Engineer: How does a small protein grip a surface crowded with positive charge, much of it on loops, with only a few aromatic rings to lean on? The target is a LAGLIDADG homing endonuclease domain-containing protein from Chloroflexota, and the design is an 81-residue minibinder.

Target: MVSDAEAAYTAGIIDGEGSVSLTRNRKFRWPSPQVSVASNDRELLEWLRHLFGGTIVVKQPRKPAHSLSFEWKLTDRRALCFLQIVRPYLVIQRKIQRTDLLLDAYLECTPRNGRYTPEMVEKKQKLIEQFTSLP

Starting binder: HKFDMDVELLEVEDENSEDLTHYGAEFRVVKGGKVYYFSLELIGDDADLDTPQPTADFSNEEFDDLTERAKAAALAYIAAQ

Computed backbone of the complex, before any changes:
């Protein structure tokens, strides 16, 4: 169970260092919601993973003397659940707009079984267009 | 095969991380003389097949079969590497 304090703190991380996106990860796949946070401090990302789940990717530096960098991310419906928890505490308008669009529109145009009706396809295309027009 | 569909693996993307097995894969499917393209997400034990093309040409049973065939083909390719 995530406390109000944890949700507010996490929203601050998202406002400052996080990304809210609609990402096409594959050639033949609809884009899906993604939330990510990049940091050199793995302990911050482990804290996020403890609270919300998700994955941590380790990025090797170009030079051996540089610090490792890490990225925590959530995708799809898990990203939506996360956004619903932190939404009340977000401050930066472009992230609020992205979050609200995903929370309002993604599920009604995204079947669990991959079988889209013509209505869902139309709504998905509209969502993608709307998201792309946001700052 | 149970359904008359040709399923061809095109490419596998290795996106594994320290904590999670993650692959993507792309497929060409021929059904009734029409060609369709699908992408598969393999995350842990979960397989999720998708396409931006209309899927009304496939029954629920056909789509389930495609998903299992795509998963099996991707896993076989991965095991052979």
């Amino acid at each position: 169970m995530v406390s109000d304090a944890e949700a507010a703190y996490t929203a601050g991380i998202i406002d400052g260092e996080g990304s809210v996106s609609l990402t096409r990860n594959r050639k033949f796949r609809w884009p899906s919601p993604q939330v990510s946070v990049a940091s050199n401090d793995r302990e911050l990302l482990e804290w996020l993973r403890h609270l919300f789940g998700g994955t941590i990717v380790v990025k090797q530096p170009r030079k051996p003397a540089h610090s490792l960098s890490f990225e925590w991310k959530l995708t799809d419906r898990r990203a939506l659940c996360f956004l619903q928890i932190v939404r009340p505490y977000l401050v930066i308008q472009r992230k609020i707009q992205r979050t609200d669009l995903l929370l309002d529109a993604y599920l009604e145009c995204t079947p669990r079984n991959g079988r889209y009706t013509p209505e869902m396809v139309e709504k998905k295309q509209k969502l993608i267009e709307q998201f792309t027009s946001l700052p | 095969h149970k359904f008359d569909m040709d399923v061809e693996l095109l490419e596998v993307e290795d996106e594994n991380s320290e904590d999670l097995t993650h692959y993507g894969a792309e497929f060409r499917v021929v059904k009734g003389g029409k060609v369709y393209y699908f992408s598969l997400e393999l995350i842990g034990d979960d397989a999720d097949l998708d396409t931006p093309q209309p899927t009304a040409d496939f029954s629920n049973e056909e789509f389930d079969d495609l998903t299992e065939r795509a998963k099996a083909a991707a896993l076989a390719y991965i095991a052979a590497q």

Analyst: Every structure and binding outcome here is computed, with nothing measured. Each trial is compared with the baseline, the best design so far.

Engineer: Does Asp50→Met/Phe58→Leu make the binder hold more tightly or more loosely?

Analyst: Neither; predicted binding is about the same, so the baseline stays. In strand 4, Met50 keeps the aspartate's contact with target Arg29 and adds Gly114. Loop residue 58 loses its backbone hydrogen bond to target Arg115, so gain and loss may cancel.

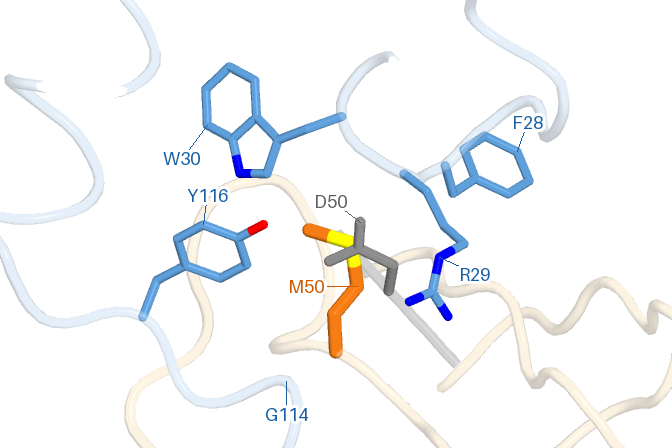
Asp50→Met, old side chain gray and new orange, with target residues including Arg29 and Gly114 in blue. The close-ups each come from a single predicted structure, whose polar contacts are dashed; the discussion ignores those that don't recur across predictions.

Engineer: Will Phe38→Ile/Thr51→Val let it engage more strongly?

Analyst: No, less strongly in the prediction. Binder Phe38 in strand 3 and Thr51 in a loop only graze target Phe28, with Thr51 also brushing Trp30. The variant has no reliable placement, so the contacts leave the loss unexplained.

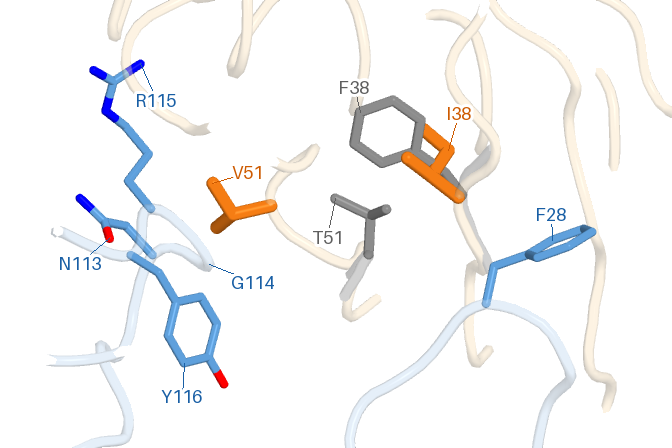
Phe38→Ile/Thr51→Val overlaid on the earlier pose, with target Phe28 and Asn113 through Tyr116.

Engineer: True or false: Asp19→Asn/Glu26→Arg boosts affinity.

Analyst: False; predicted affinity goes down. Binder loop residue Asp19 forms a salt bridge with target Arg49, and Glu26 in strand 2 rests against target Lys27 and Phe28. The new pose is uncertain, but removing two acids and adding an arginine probably suits this positive surface poorly.

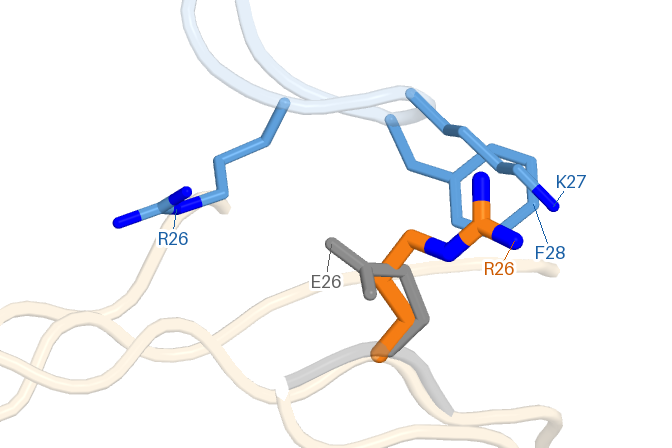
Glu26→Arg overlaid on the earlier pose, with target Arg26, Lys27 and Phe28.

Engineer: What's the verdict on Glu41→Lys?

Analyst: Unfavourable, with weaker predicted binding. Glu41 in strand 3 lies against target Arg26 and Arg29 and pairs its charge with Arg26. Lysine likely turns that attraction into repulsion, though the variant cannot be placed confidently.

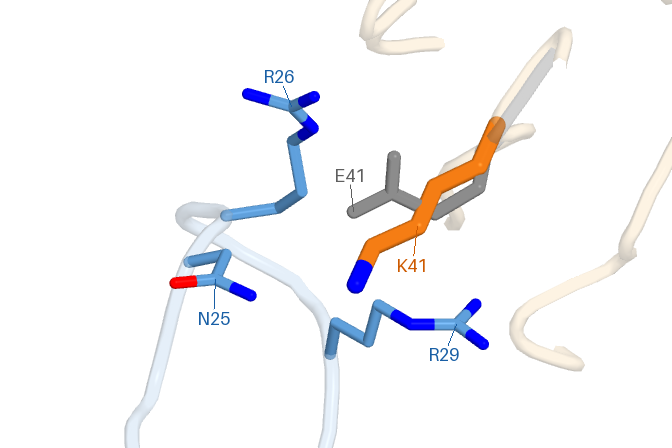
Glu41→Lys overlaid on the earlier pose, with target Arg26 and Arg29.

Engineer: Does Glu15→Asp/Glu68→Ala improve affinity?

Analyst: Yes, computed affinity improves, and both mutations enter the baseline. The shorter Asp15 keeps its loop's salt bridge to target Arg26, while helix position 68 has no steady target contact either way. Binder Glu18 gains a backbone hydrogen bond with target Ile56, and Asn60 bonds to target Asn113, although His22 loses its bond to target Arg26. Neither mutation can be credited alone.

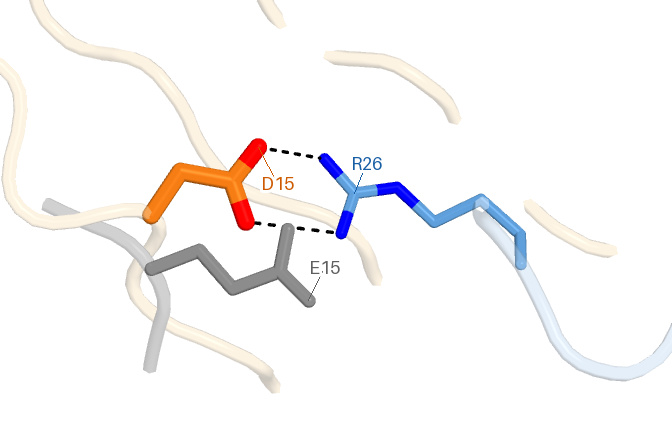
Glu15→Asp with target Arg26.

Engineer: Is binding tighter or looser with Ser39→Glu/Glu41→Tyr?

Analyst: Far looser, as modelled, with no dependable pose. In strand 3, Ser39 hydrogen-bonds to the backbone of target Phe28, and Glu41 pairs with target Arg26. Net charge is unchanged, which suggests that side-chain size or the placement of the charge matters.

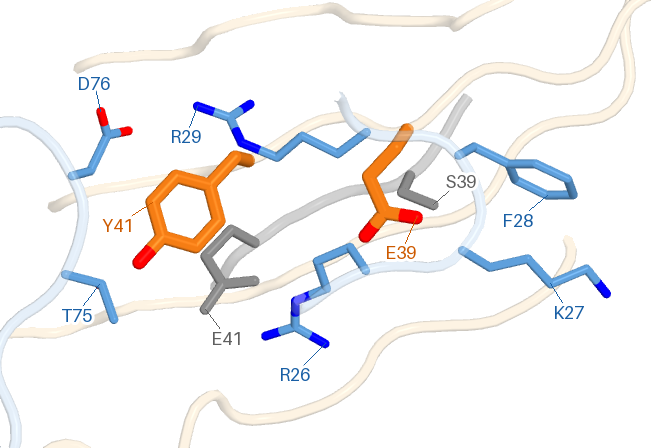
Ser39→Glu/Glu41→Tyr with target Arg26, Phe28, Arg29 and Asp76.

Engineer: Will Ser39→Phe make the binder engage more strongly?

Analyst: No, far less strongly by prediction. The ring touches target Arg26, Phe28 and Arg29 but cannot replace serine's hydrogen bond. Binder Asp19 also loses its bridge to target Arg49. A small hydroxyl seems to fit this target loop better than hydrophobic bulk.

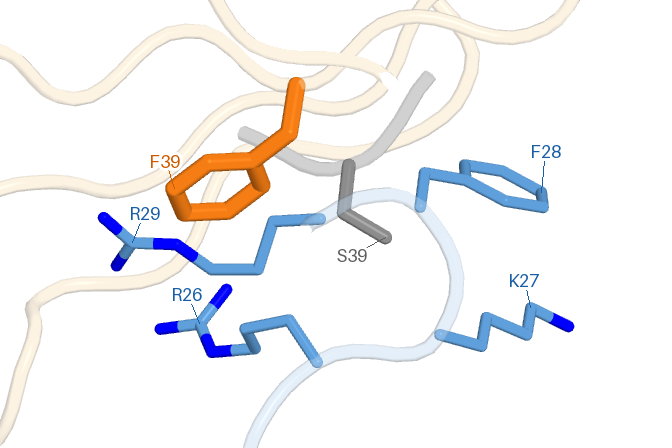
Ser39→Phe with target Arg26, Phe28 and Arg29.

Engineer: True or false: Tyr37→Glu raises affinity.

Analyst: True, predicted affinity goes up, and Glu37 is carried forward. This strand 3 position contacts target Phe28 with either side chain. Elsewhere, binder Glu18 and Asp50 gain salt bridges to target Arg49 and Arg29 respectively, while Pro52 loses contact with target Phe28 and Trp30. Added negative charge may help, but Glu37 forms no salt bridge itself.

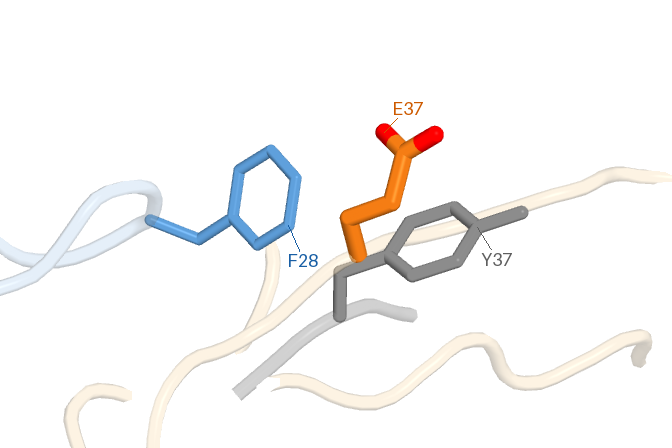
Tyr37→Glu with target Phe28.

Engineer: What's the verdict on Glu37→Lys/Phe63→Tyr?

Analyst: Neutral; modelled binding is about level, and the baseline stands. Lys37 still touches target Phe28. In the helix, Tyr63 trades contact with target Gly114 and Arg115 for packing against Asn113 and a hydrogen bond to its backbone. Either the mutations offset each other, or charge at 37 matters little.

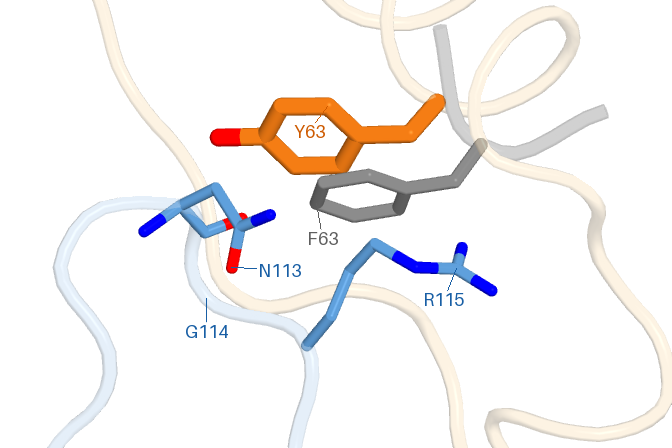
Phe63→Tyr with target Asn113, Gly114 and Arg115.

Engineer: Does Asp48→Glu improve affinity?

Analyst: No, predicted affinity drops sharply. Either acid in strand 4 pairs with target Arg29 and sits near the like charge of target Asp76. However, binder Asp50 loses its hydrogen bond to the target Trp30 backbone and its packing on Trp30 and Tyr116. One extra methylene may unsettle that neighbouring network.

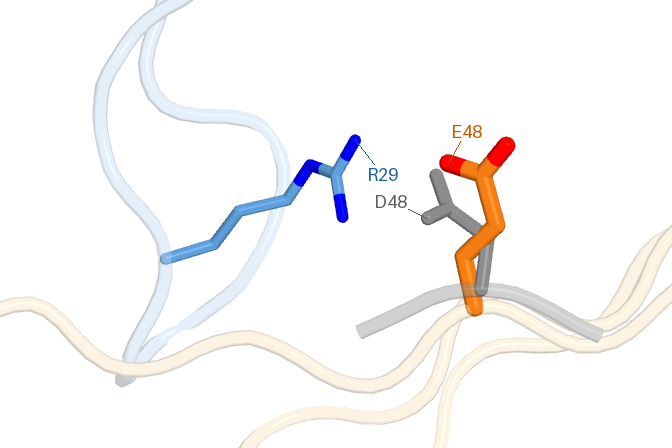
Asp48→Glu with target Arg29.

Engineer: Does the Phe63→Met variant bind more tightly or more loosely?

Analyst: More tightly in the prediction, and it becomes the baseline. Met63 keeps the helix against target Gly114 and Arg115 and adds Asn113, perhaps because a flexible chain follows this loop better than a ring. Binder Asp46 gains a salt bridge to target Arg78, although Asp50 loses its bridge to target Arg29.

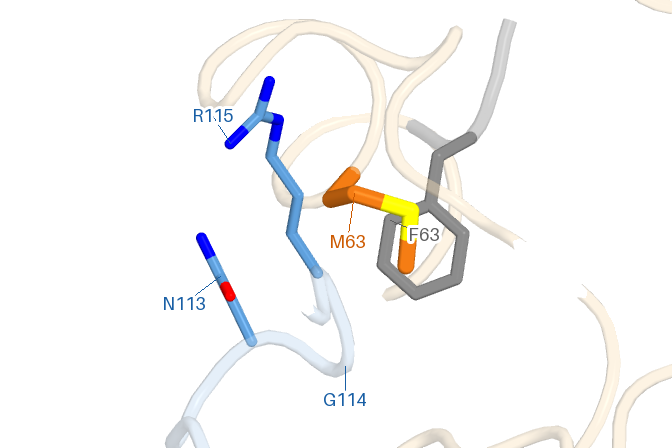
Phe63→Met with target Asn113, Gly114 and Arg115.

Engineer: Will Glu18→Arg/Thr55→Asp strengthen engagement?

Analyst: No, it is predicted to be far weaker, and the pose shifts. Binder position 18 gives up its salt bridge with target Arg42 and merely skims Arg49. Position 55 loses its hydrogen bonds to the backbone of target Gly114 and Tyr116. Both loop anchors disappear, so either could be responsible.

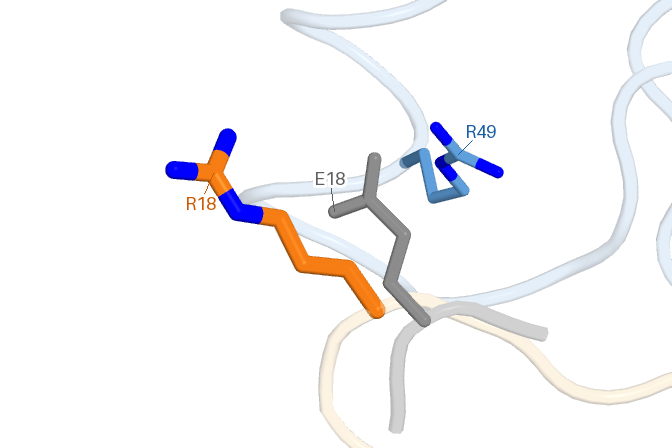
Glu18→Arg with target Arg49, the old binder overlaid on the new pose.

Engineer: True or false: Ser39→Phe/Ala56→Glu boosts affinity.

Analyst: False; computed affinity falls steeply, and no trustworthy pose emerges. In the baseline, Ser39 hydrogen-bonds to target Phe28 and Arg29, and the loop backbone at Ala56 bonds to target Arg115. Phe39 is damaging alone on an earlier baseline, so this says little about Glu56.

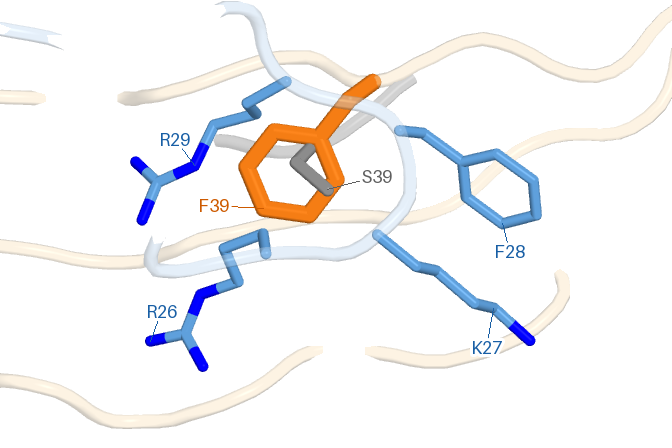
Ser39→Phe with target Arg26 through Arg29.

Engineer: What's the verdict on Phe38→Tyr?

Analyst: Unfavourable, with much weaker predicted binding. Either ring only brushes target Phe28, yet binder Ile43 loses contact with target Arg78, and Thr55 loses its bond to target Gly114. The hydroxyl may disturb the binder's own packing; its direct contacts offer no explanation.

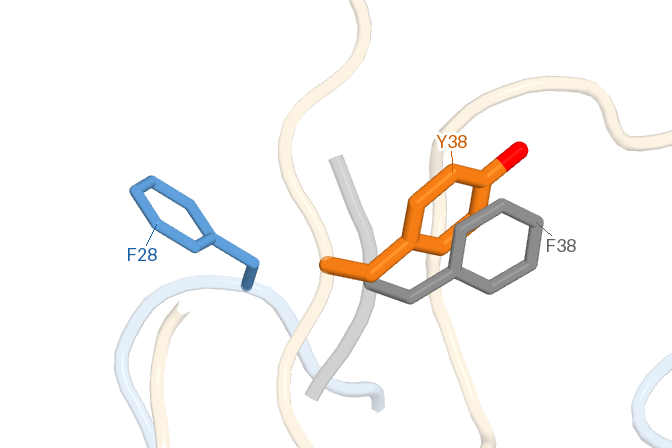
Phe38→Tyr with target Phe28.

Engineer: Does Glu41→Leu/Leu49→Met improve affinity?

Analyst: No, modelled affinity drops greatly. Position 49 in strand 4 goes from glancing contacts to backbone hydrogen bonds with target Arg112 and Gly114. But Leu41 touches target Asp76 instead of pairing with Arg26, and binder Asp19 loses target Arg49. The missing salt bridges plausibly outweigh the gains.

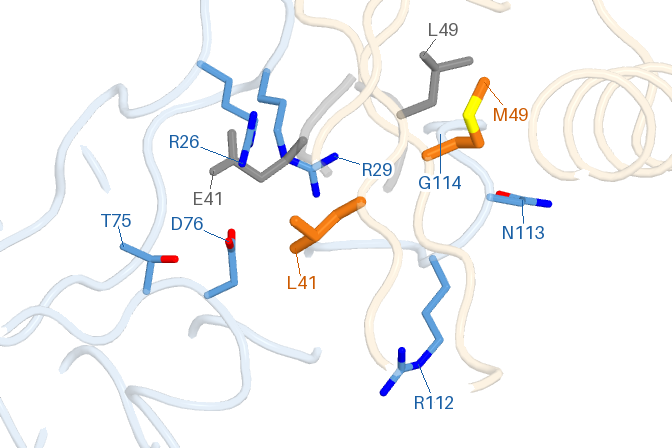
Glu41→Leu/Leu49→Met with target Arg26, Asp76 and Arg112 through Gly114.

Engineer: Is binding tighter or looser with Glu37→Tyr/Met63→Trp?

Analyst: Much looser, by prediction. Position 37 still meets target Phe28. Trp63 retains target Gly114 and Arg115 and hydrogen-bonds to the Asn113 backbone, but binder Ser39 loses its hold on target Arg29. Two favourable substitutions are replaced together, so their shares are unclear.

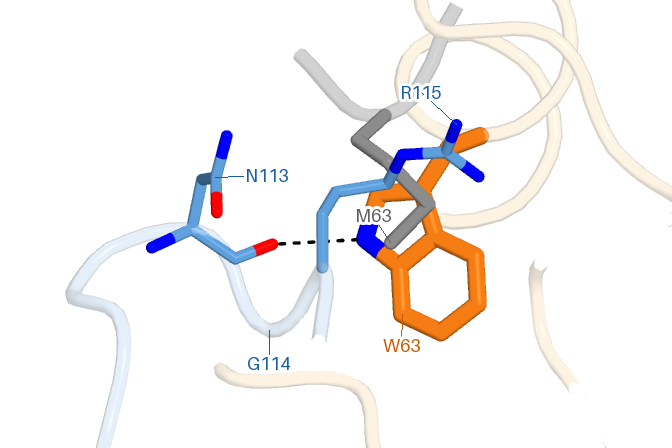
Met63→Trp with target Asn113, Gly114 and Arg115.

Engineer: Will Glu18→Phe/Phe38→Leu let the binder engage more strongly?

Analyst: No, far less strongly as computed, with no reliable placement. The acid that pairs with target Arg42 is gone, along with a ring that hardly meets the target but may support the binder's fold. This trial cannot separate the two.

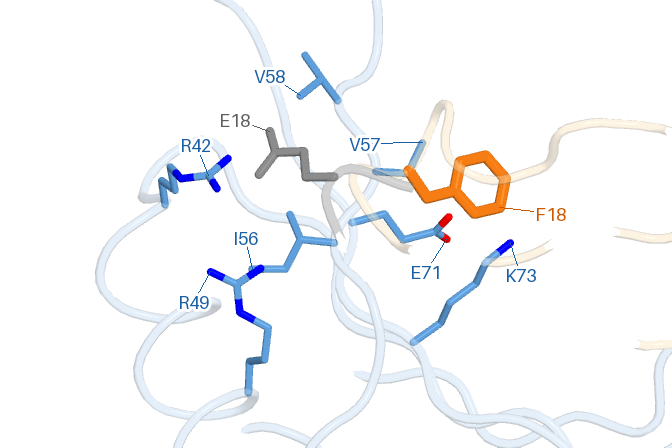
Glu18→Phe overlaid on the earlier pose, with target Arg42, Arg49, Ile56 and Val58.

Engineer: True or false: Leu40→Met/Pro52→Tyr raises affinity.

Analyst: True, predicted affinity rises, and both join the baseline. Position 40 in strand 3 stays marginal to the interface. Tyr52 lies against target Phe28 and Trp30, as proline does, and trades contact with Arg29 for a backbone hydrogen bond with Phe28, plausibly because it has the amide hydrogen that proline lacks. Binder Asp15 gains a bridge to target Lys73, while Asp19 loses target Arg49. Neither mutation is tested alone.

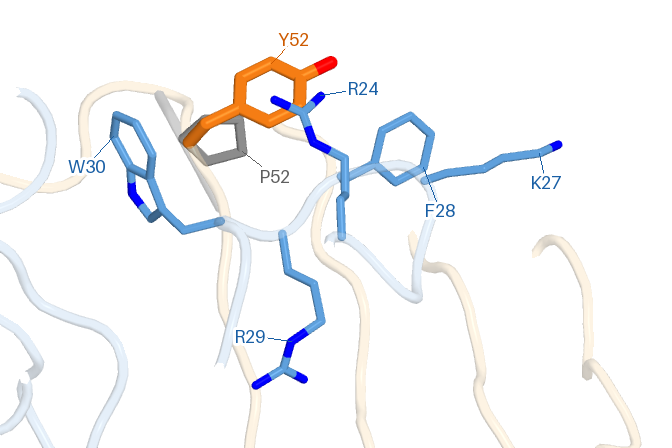
Pro52→Tyr with target Phe28, Arg29 and Trp30.

Engineer: What's the verdict on Glu18→Phe by itself?

Analyst: Unfavourable, with weaker predicted binding. Phe18 keeps the backbone bond to target Ile56 and packing on Ile56 and Val58, and also touches Arg42 and Phe70. But the Arg42 salt bridge vanishes, as does binder Asp15's bridge to target Lys73. Extra packing apparently fails to repay the lost charge pairing.

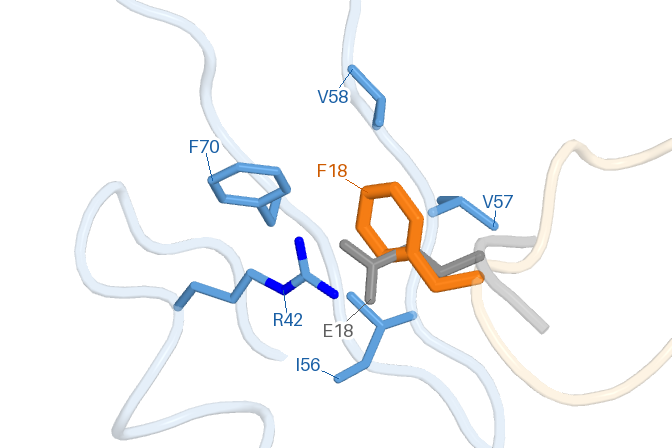
Glu18→Phe with target Arg42, Ile56, Val58 and Phe70.

Engineer: Which design comes out best overall?

Analyst: The one carrying Glu15→Asp/Tyr37→Glu/Leu40→Met/Pro52→Tyr/Phe63→Met/Glu68→Ala. It is predicted to bind far better than the start, with a confidently modelled interface.

Final binder: HKFDMDVELLEVEDDNSEDLTHYGAEFRVVKGGKVYEFSMELIGDDADLDTYQPTADFSNEEMDDLTARAKAAALAYIAAQ

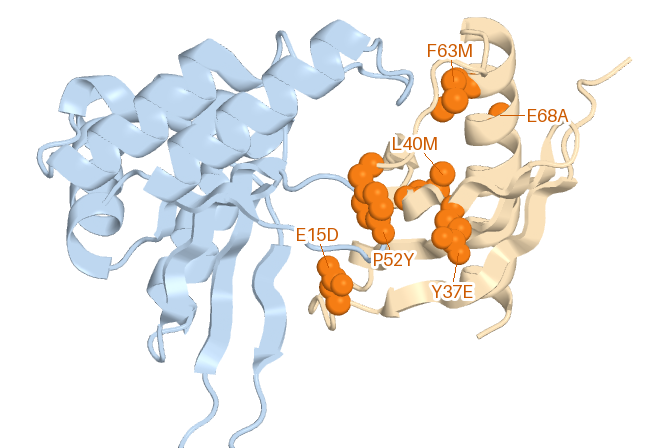
The final complex, target pale blue and binder pale orange, with side chains that differ from the start as orange spheres.

Engineer: So what does this target want from a binder?

Analyst: The predictions favour precisely placed acids. Binder Glu13, Asp15 and Glu41 pair with target Arg26, Glu18 with target Arg42, Asp46 with target Arg78, and Asp48 with target Arg29.

They also favour close fits to two target loops. Around target Phe28 and Trp30, that means a small hydrogen-bonding Ser39, Asp50, glutamate over tyrosine at 37, and Tyr52, introduced alongside Met40. Along target Asn113 to Tyr116, it means hydrogen bonds from binder Thr55, Asn60 and the backbone at 56 and 58, plus a flexible Met63.

They disfavour bulk at binder position 39, a longer acid at 48, losing the acid at 18 or 41, and replacing Phe38 despite its slight contact with the target. Even a conservative mutation can cost predicted affinity while keeping its own contacts, so check what changes across the rest of the interface.